The target was the blue (type 1) copper domain-containing protein from Actinomycetota.

Target sequence: MRARLIFSGILAAAMGLSACGGSTGGSGGYVQPTGPSLASIEIDSGNLFFEPTKVEAPVGIVKIWLKNTESGSHNLVISGVPGFILEVNGDGDAQAKKVELKAGSFDFYCTLSGHRAAGMQGKLVVK

Starting minibinder sequence: SLLAFLREKENMRAFTRGLSNLQMSAVGRVMERLEGSDAGPYTILRALRRAIEAAERGEEFEDDEEMTEAELREFARNNPAFAPRLRRYLRAAA

The predicted pose of the binder on its target:
Amino acid sequence: MRARLIFSGILAAAMGLSACGGSTGGSGGYVQPTGPSLASIEIDSGNLFFEPTKVEAPVGIVKIWLKNTESGSHNLVISGVPGFILEVNGDGDAQAKKVELKAGSFDFYCTLSGHRAAGMQGKLVVK
Amino acid sequence: SLLAFLREKENMRAFTRGLSNLQMSAVGRVMERLEGSDAGPYTILRALRRAIEAAERGEEFEDDEEMTEAELREFARNNPAFAPRLRRYLRAAA
């Protein structure tokens, strides 16, 4: 009986062999703003989508929920807000963080391979 | 295009039903690769199906051939939530 041989090791081998100490950059850790939020925003994730994909928020401290509605794993980052990430794994998982927003239009998206290209992205309009 | 069609929430939800995380990433990579290409809907569908199948085996495949009618029938049987939406799209695009 032929065992199932998986040829996916190429990607892992490349990552493992790099052992690059090149990541000497930024300190980790997103620090949430203190104080009450002016608004609470909910973004649902499903497998390869967000809902809604266009979100408005006031300038100031806002609480953002990511709520997963299907079995997959996803995250949400915001362009221009370094270190902000919400992560969800499996149906019904949810995470929220506060963020201080300045006026502008910012992309939010999933960073998992291929997810943004599939449509896991949206716009956060702050005014 | 079929890629724009798939990005609509309910179409994507139907298409991704039952897919693993690895299979979803494979789908996303195919959609990224084919963005802006001249590939027709049956070529896109075959690439997506083959990527899903390959991800199940931990492999990566490239495929630029069109899905045959027999393959389309089998795909529709195996994707009952997505098939009606696909049929409507294909009729409108004809």

Every structure and outcome described here was predicted by computation rather than measured.

## Variant 1: Met24Val, Gly28Leu, Arg57Met

In binder helix 3, Met24 lay against target Asn47, Leu48 and His74, and Gly28 grazed Gly114, Ala117 and Ala118; Arg57, in helix 4, had no lasting contact. The variant ranked worse, and the starting design remained the baseline. Val24 no longer reached His74, Leu28 met Leu48 and Gly114, and the binder shifted, gaining backbone hydrogen bonds to target Asn47 but losing the one from its Arg7 to Ala117. Added bulk at position 28 may have contributed.

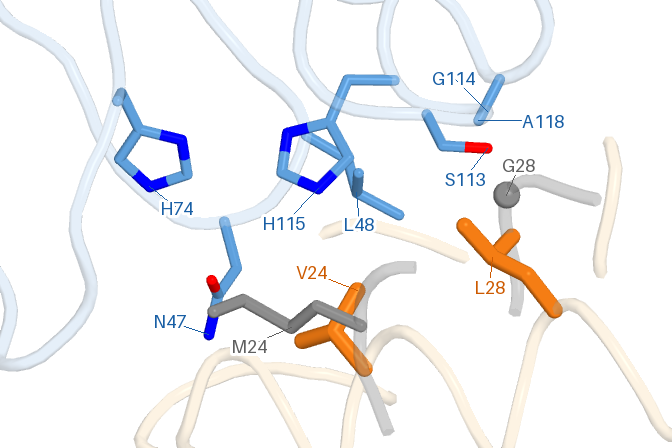
Met24Val and Gly28Leu near target Leu48, His74 and Gly114, with old side chains gray, new ones orange and target residues blue. Throughout, dashed lines are the polar contacts of just the one model drawn; the discussion ignores those that don't recur across predictions.

## Variant 2: Thr16His, Asn21His, Arg29Thr

Binder Thr16, in helix 2, hydrogen-bonded to the backbone of target Asn47, while Asn21 and Arg29, in helix 3, bonded to Ser73 and Ser113, respectively. By the model, this variant was far less likely to bind. No reliable pose emerged, perhaps because several polar anchors were disturbed together.

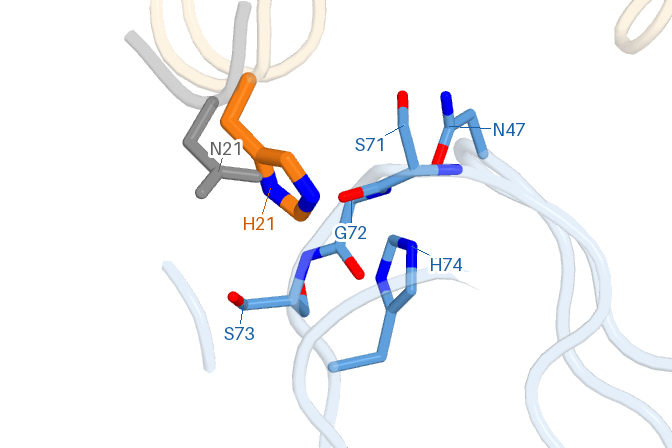
Asn21His, overlaid on the baseline pose, near target Gly72 and Ser73.

## Variant 3: Lys9Ile, Asn21Thr, Arg57Trp

Binder Lys9, in helix 2, rested on target Phe49 and Glu51, Asn21 bonded to both backbone and side chain of Ser73, and Arg57 had no steady partner. The combination ranked far worse and could not be placed with confidence. The shorter threonine may have missed the Ser73 bonds, although its effect was not isolated.

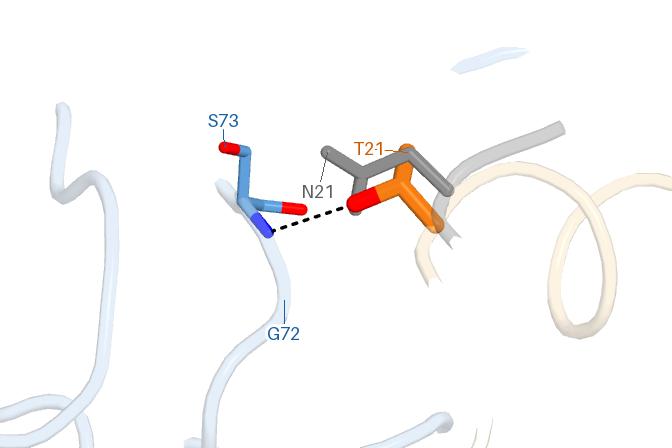
Asn21Thr beside target Gly72 and Ser73.

## Variant 4: Arg13His, Gly28Tyr, Met31Trp

Binder Arg13, in helix 2, touched target Phe49 and formed a salt bridge with Glu70; in helix 3, Gly28 skimmed the Gly114 loop and Met31 contacted Ala118. These swaps were predicted to destabilize the complex severely. The pose became uncertain, plausibly through loss of the salt bridge or crowding by two large aromatic side chains.

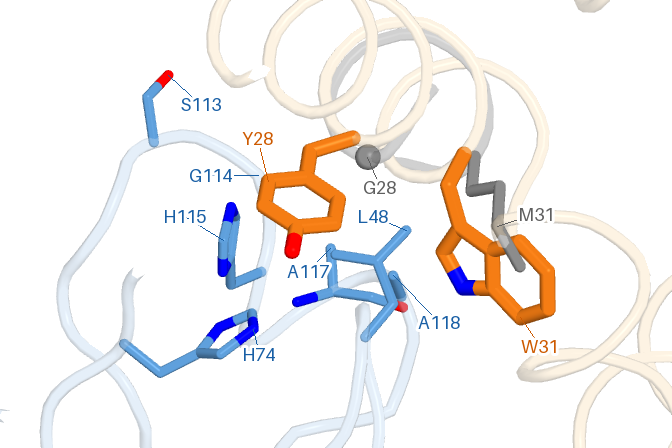
Gly28Tyr and Met31Trp, overlaid on the baseline pose, near target Gly114, Ala117 and Ala118.

## Variant 5: Lys9His, Asn21Glu, Arg29Gly

The binder residues replaced here contacted target Phe49 and Glu51 (Lys9), Ser73 (Asn21) and Ser113 (Arg29). The change was computed to be highly unfavorable, leaving no dependable pose. Glutamate lacks asparagine's donor amide, and glycine both removes a side chain and weakens helices; either could have contributed.

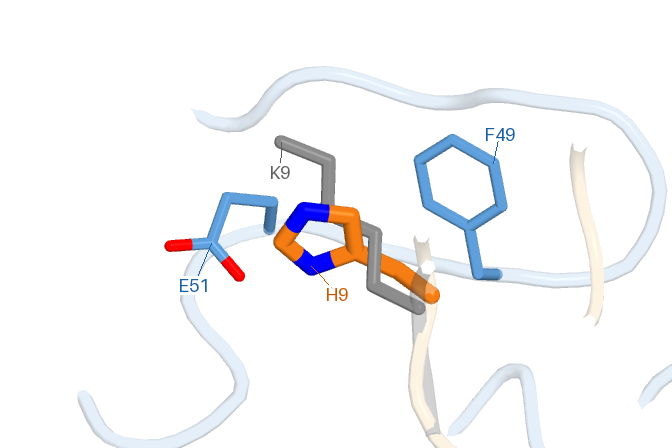
Lys9His beside target Phe49 and Glu51.

## Variant 6: Lys9Trp

Binder Lys9, lying across the target strand residues Phe49 and Glu51, was swapped alone. The variant ranked far worse, with no convincing placement on the target. The rigid indole was probably too large for this site.

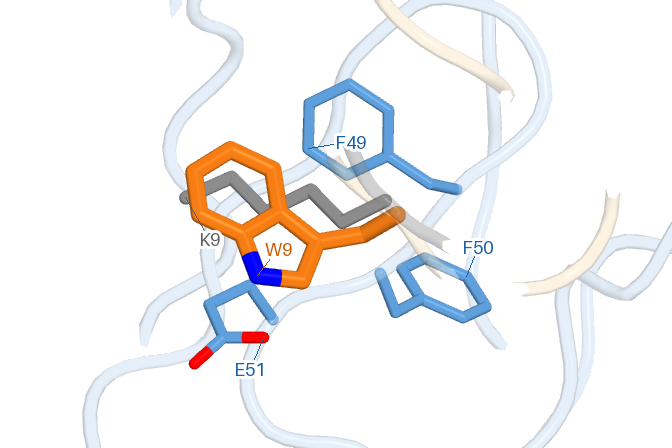
Lys9Trp near target Phe49, Phe50 and Glu51.

## Variant 7: Met24Leu

Leucine replaced binder Met24, which touched target Asn47, Leu48 and His74. The modelled interface improved, and this variant became the baseline. Leu24 kept Asn47 and Leu48 but lost His74, so added contacts did not explain the gain. Leucine is less flexible than methionine and may have settled against Leu48 at a lower entropic cost.

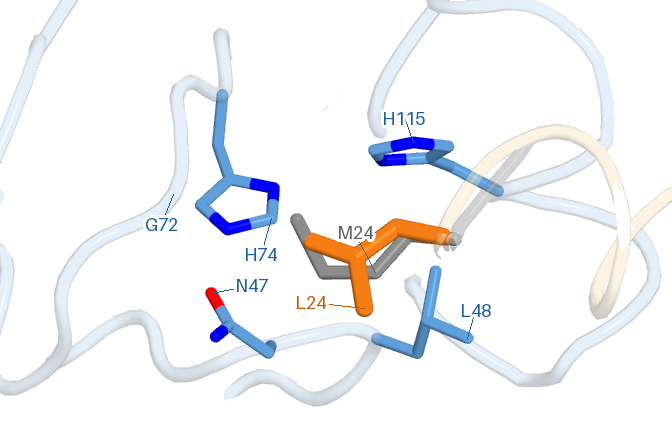
Met24Leu near target Asn47, Leu48 and His74.

## Variant 8: Lys9Ile

On the Leu24 baseline, isoleucine replaced binder Lys9 opposite target Phe49 and Glu51. The ranking was essentially unchanged, and the swap was not retained. Ile9 touched the same residues in a shifted pose, suggesting that an aliphatic chain sufficed without a positive charge. This also made Lys9Ile a less likely cause of the result in variant 3.

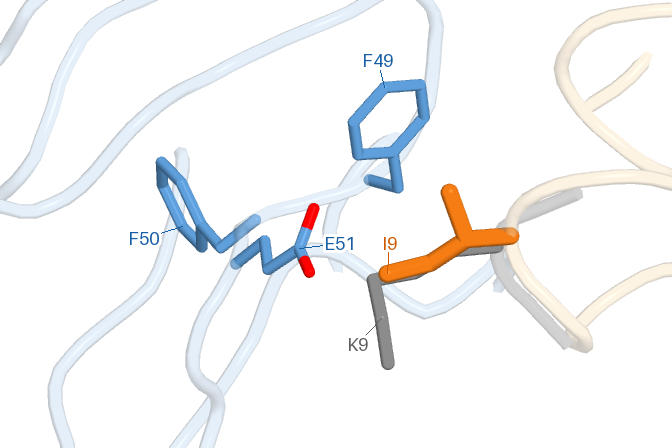
Lys9Ile near target Phe49, Phe50 and Glu51.

## Variant 9: Met12Asp

Binder Met12, in helix 2, nestled against target Leu48, Phe49 and Ala118. Aspartate made binding far less likely, by the model. No trustworthy pose remained, probably because a short, charged side chain was costly to bury against this nonpolar patch.

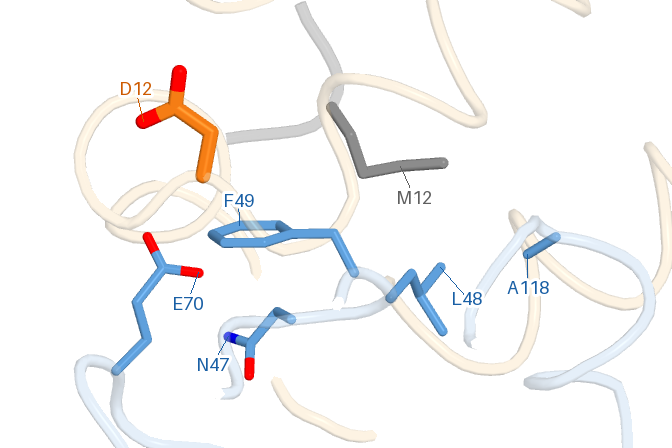
Met12Asp, overlaid on the baseline pose, near target Leu48, Phe49 and Ala118.

## Variant 10: Val27Phe

Binder Val27, in helix 3, contacted target Leu48. With phenylalanine there, the modelled interface deteriorated sharply. Phe27 still reached Leu48, but the binder moved, suggesting that the ring needed more room than the original arrangement allowed.

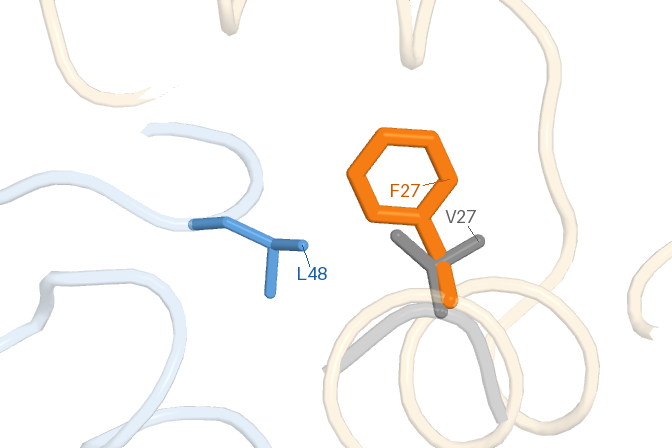
Val27Phe beside target Leu48, with the baseline binder overlaid on the new pose.

## Variant 11: Leu24Glu

Glutamate replaced binder Leu24, which lay against target Asn47 and Leu48. The swap was computed to be strongly unfavorable. Glu24 kept both contacts and added a hydrogen bond to Asn47 in a shifted pose. That bond presumably could not repay the cost of stripping water from a carboxylate beside Leu48.

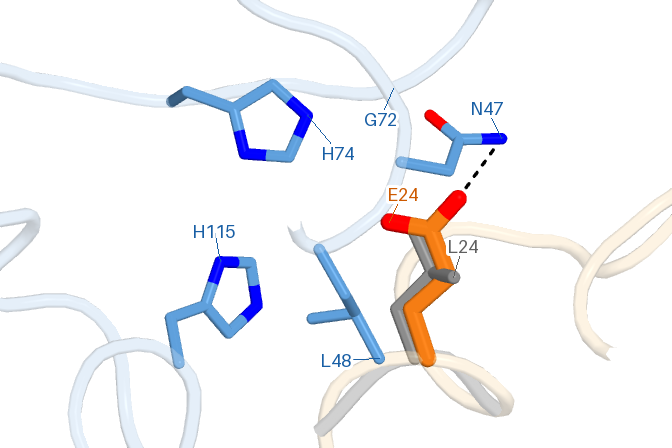
Leu24Glu near target Asn47 and Leu48.

## Variant 12: Ser25Ala

Binder Ser25, in helix 3, hydrogen-bonded to the backbone of target Ser113. The alanine variant ranked worse. Ala25 only brushed Ser113 and His115, and the pose changed, consistent with a polar group here helping to position the helix.

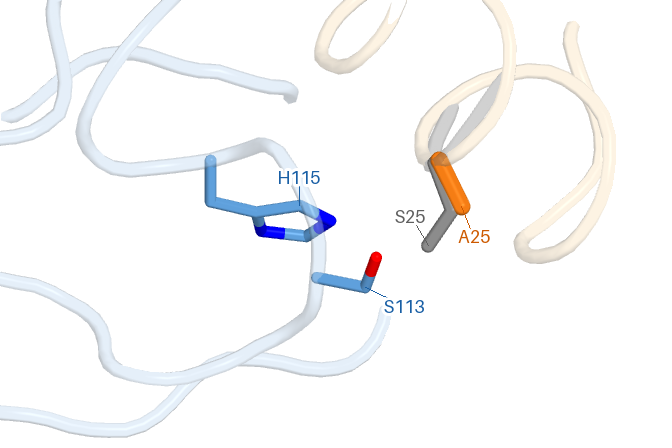
Ser25Ala near target Ser113 and His115.

## Variant 13: Leu19Met, Ser25Asp, Ala93Leu

Binder Leu19, in a loop, lightly touched target Asn47 and Ser71, Ser25 bonded to Ser113, and Ala93, in helix 6, had no persistent contact. Together, the swaps were predicted to destabilize the complex greatly. In a displaced pose, Met19 grazed only Ser71, Asp25 hydrogen-bonded to target His115, and binder Arg29 leaned on Ser113. These contacts did not explain so large a decline.

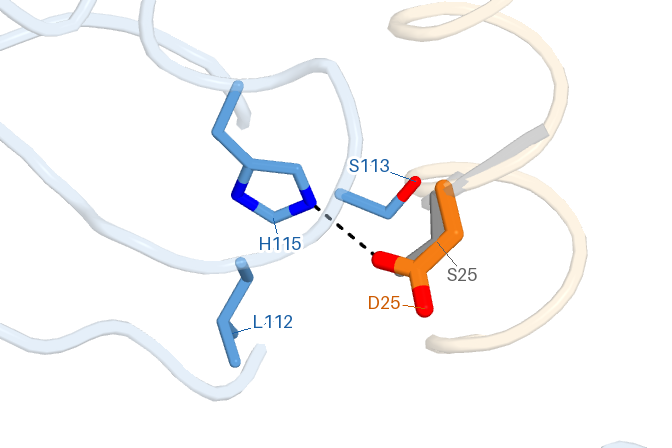
Ser25Asp near target Leu112, Ser113 and His115, with the baseline binder overlaid on the new pose.

## Variant 14: Leu22Arg, Ser25Asp, Phe61Val

Binder Ser25, the partner of target Ser113, changed alongside Leu22 in helix 3 and Phe61 in a loop, neither of which steadily contacted the target. The variant ranked better, and all three swaps entered the baseline. Asp25 again bonded to target His115, and binder Asn21 gained contact with Gly72. A carboxylate suits a histidine donor, but Asp25 was also present in variant 13, so the accompanying swaps evidently mattered and none could be credited alone.

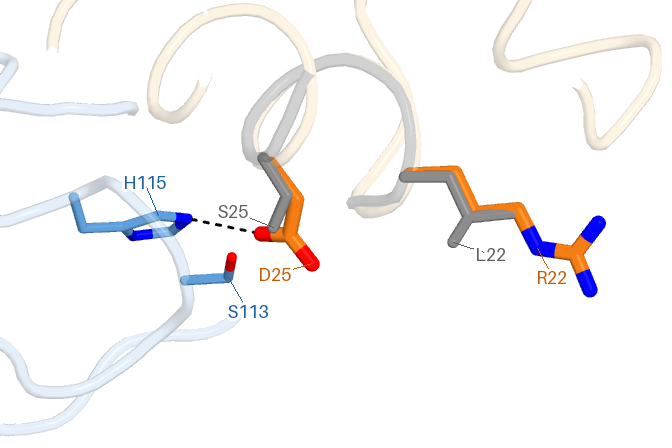
Ser25Asp and Leu22Arg, shown with target Ser113 and His115.

## Variant 15: Arg7Leu, Met31Asp, Glu32Val

Binder Arg7, in helix 1, bonded to the backbone of target Ala117 and touched Ala118 and Gly119; in helix 3, Met31 met Ala118 and Glu32 met Ala117. This variant ranked far worse and lacked a credible pose. Removing arginine's hydrogen bond and placing a charge against Ala118 were both plausible causes.

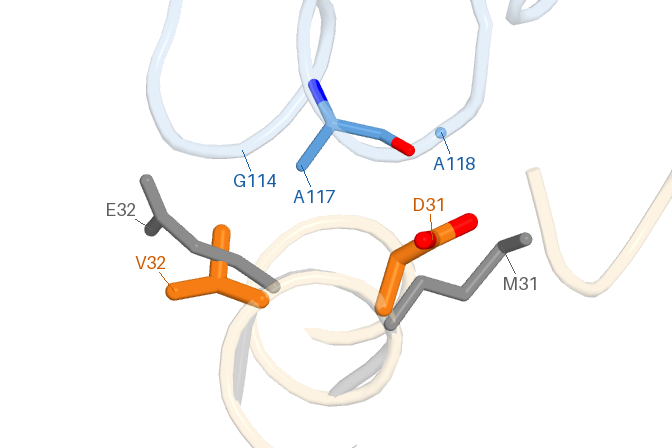
Glu32Val and Met31Asp, overlaid on the baseline pose, near target Gly114, Ala117 and Ala118.

## Variant 16: Lys9Tyr, Thr16Met, Gly28Asn

Binder Lys9 contacted target Phe49 and Glu51, Thr16 now rested on Leu48, and Gly28 skirted Leu48 and the Gly114 loop. The model rated this combination far less likely to bind. Its placement was unresolved; since every swap added bulk, crowding was a reasonable explanation.

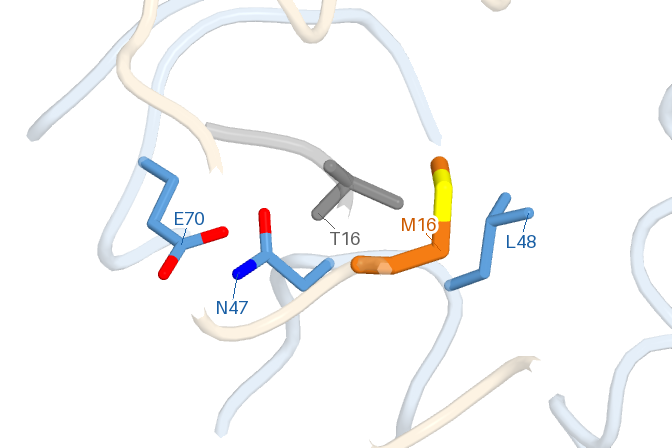
Thr16Met near target Asn47, Leu48 and Glu70.

## Variant 17: Asn79His

Asn79 lay in a binder loop without sustained target contact. The variant ranked about the same and was not carried forward. His79 likewise found no steady partner, which probably accounted for the neutral result.

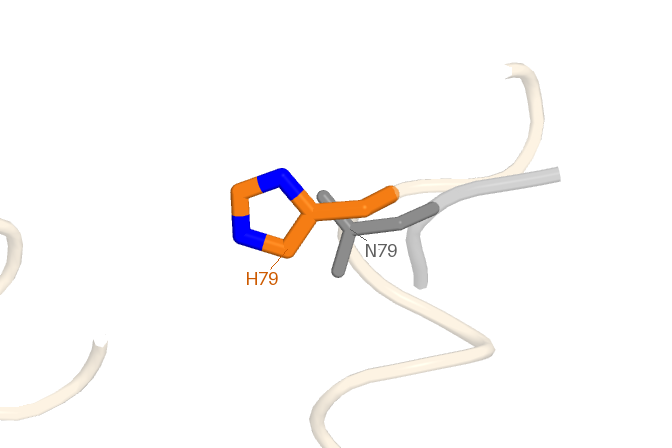
Asn79His, with no target residue near enough to be drawn.

## Variant 18: Met12Leu

In the baseline, binder Met12 spanned target Leu48 and Ala118. Leucine was computed to be unfavorable. Leu12 touched Leu48 and Phe49 but not Ala118. Although binder Arg13 gained packing against Glu70, Thr16 and Leu24 lost Leu48, and Arg7 lost Gly119. The branched side chain apparently could not reproduce methionine's reach without unsettling its neighbors.

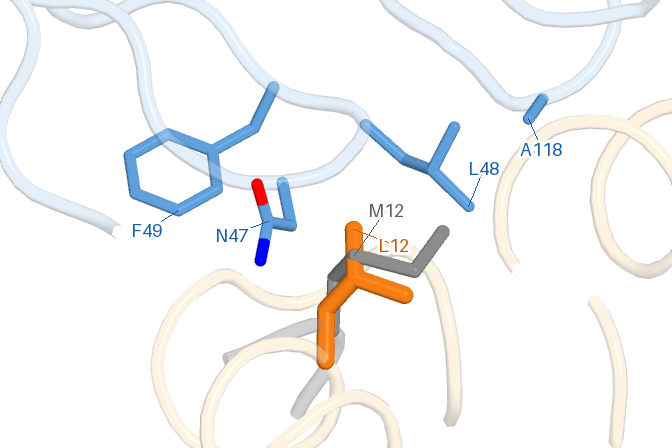
Met12Leu near target Leu48, Phe49 and Ala118.

## The resulting design and the target's preferences

The best design was variant 14, which carried Leu22Arg, Met24Leu, Ser25Asp and Phe61Val. It ranked far better than the start, and its interface was predicted with confidence.

Final sequence: SLLAFLREKENMRAFTRGLSNRQLDAVGRVMERLEGSDAGPYTILRALRRAIEAAERGEEVEDDEEMTEAELREFARNNPAFAPRLRRYLRAAA

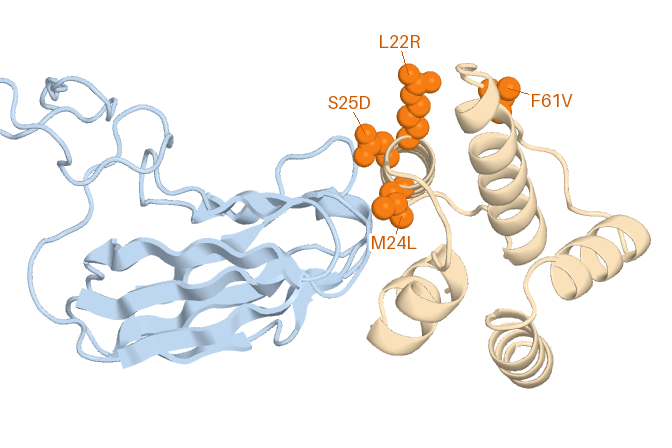
The final complex, with the target pale blue, the binder pale orange and side chains that differ from the start as orange spheres.

The predictions favored a closely fitted, largely nonpolar center, with binder Met12, Thr16, Leu24 and Val27 around target Leu48, and Met12 and Met31 against Ala118. Shape mattered as well as hydrophobicity: methionine was preferred at position 12, leucine at 24 and compact valine at 27. Binder position 9 accepted lysine or isoleucine against target Phe49 and Glu51.

Around this center, the favored design made polar links from binder Arg7 to the target's Ala117 backbone, Arg13 to Glu70, Asn21 to Ser73, Asp25 to His115 and Arg29 to Ser113. Of these binder positions, only 25 was changed alone, and it appeared to need a hydrogen-bonding side chain.

The predictions argued against carboxylates at binder positions 12 and 24, tryptophan at 9 and phenylalanine at 27. Less certainly, because the evidence came from combined swaps, they also favored keeping glycine at 28 and leaving the polar links intact.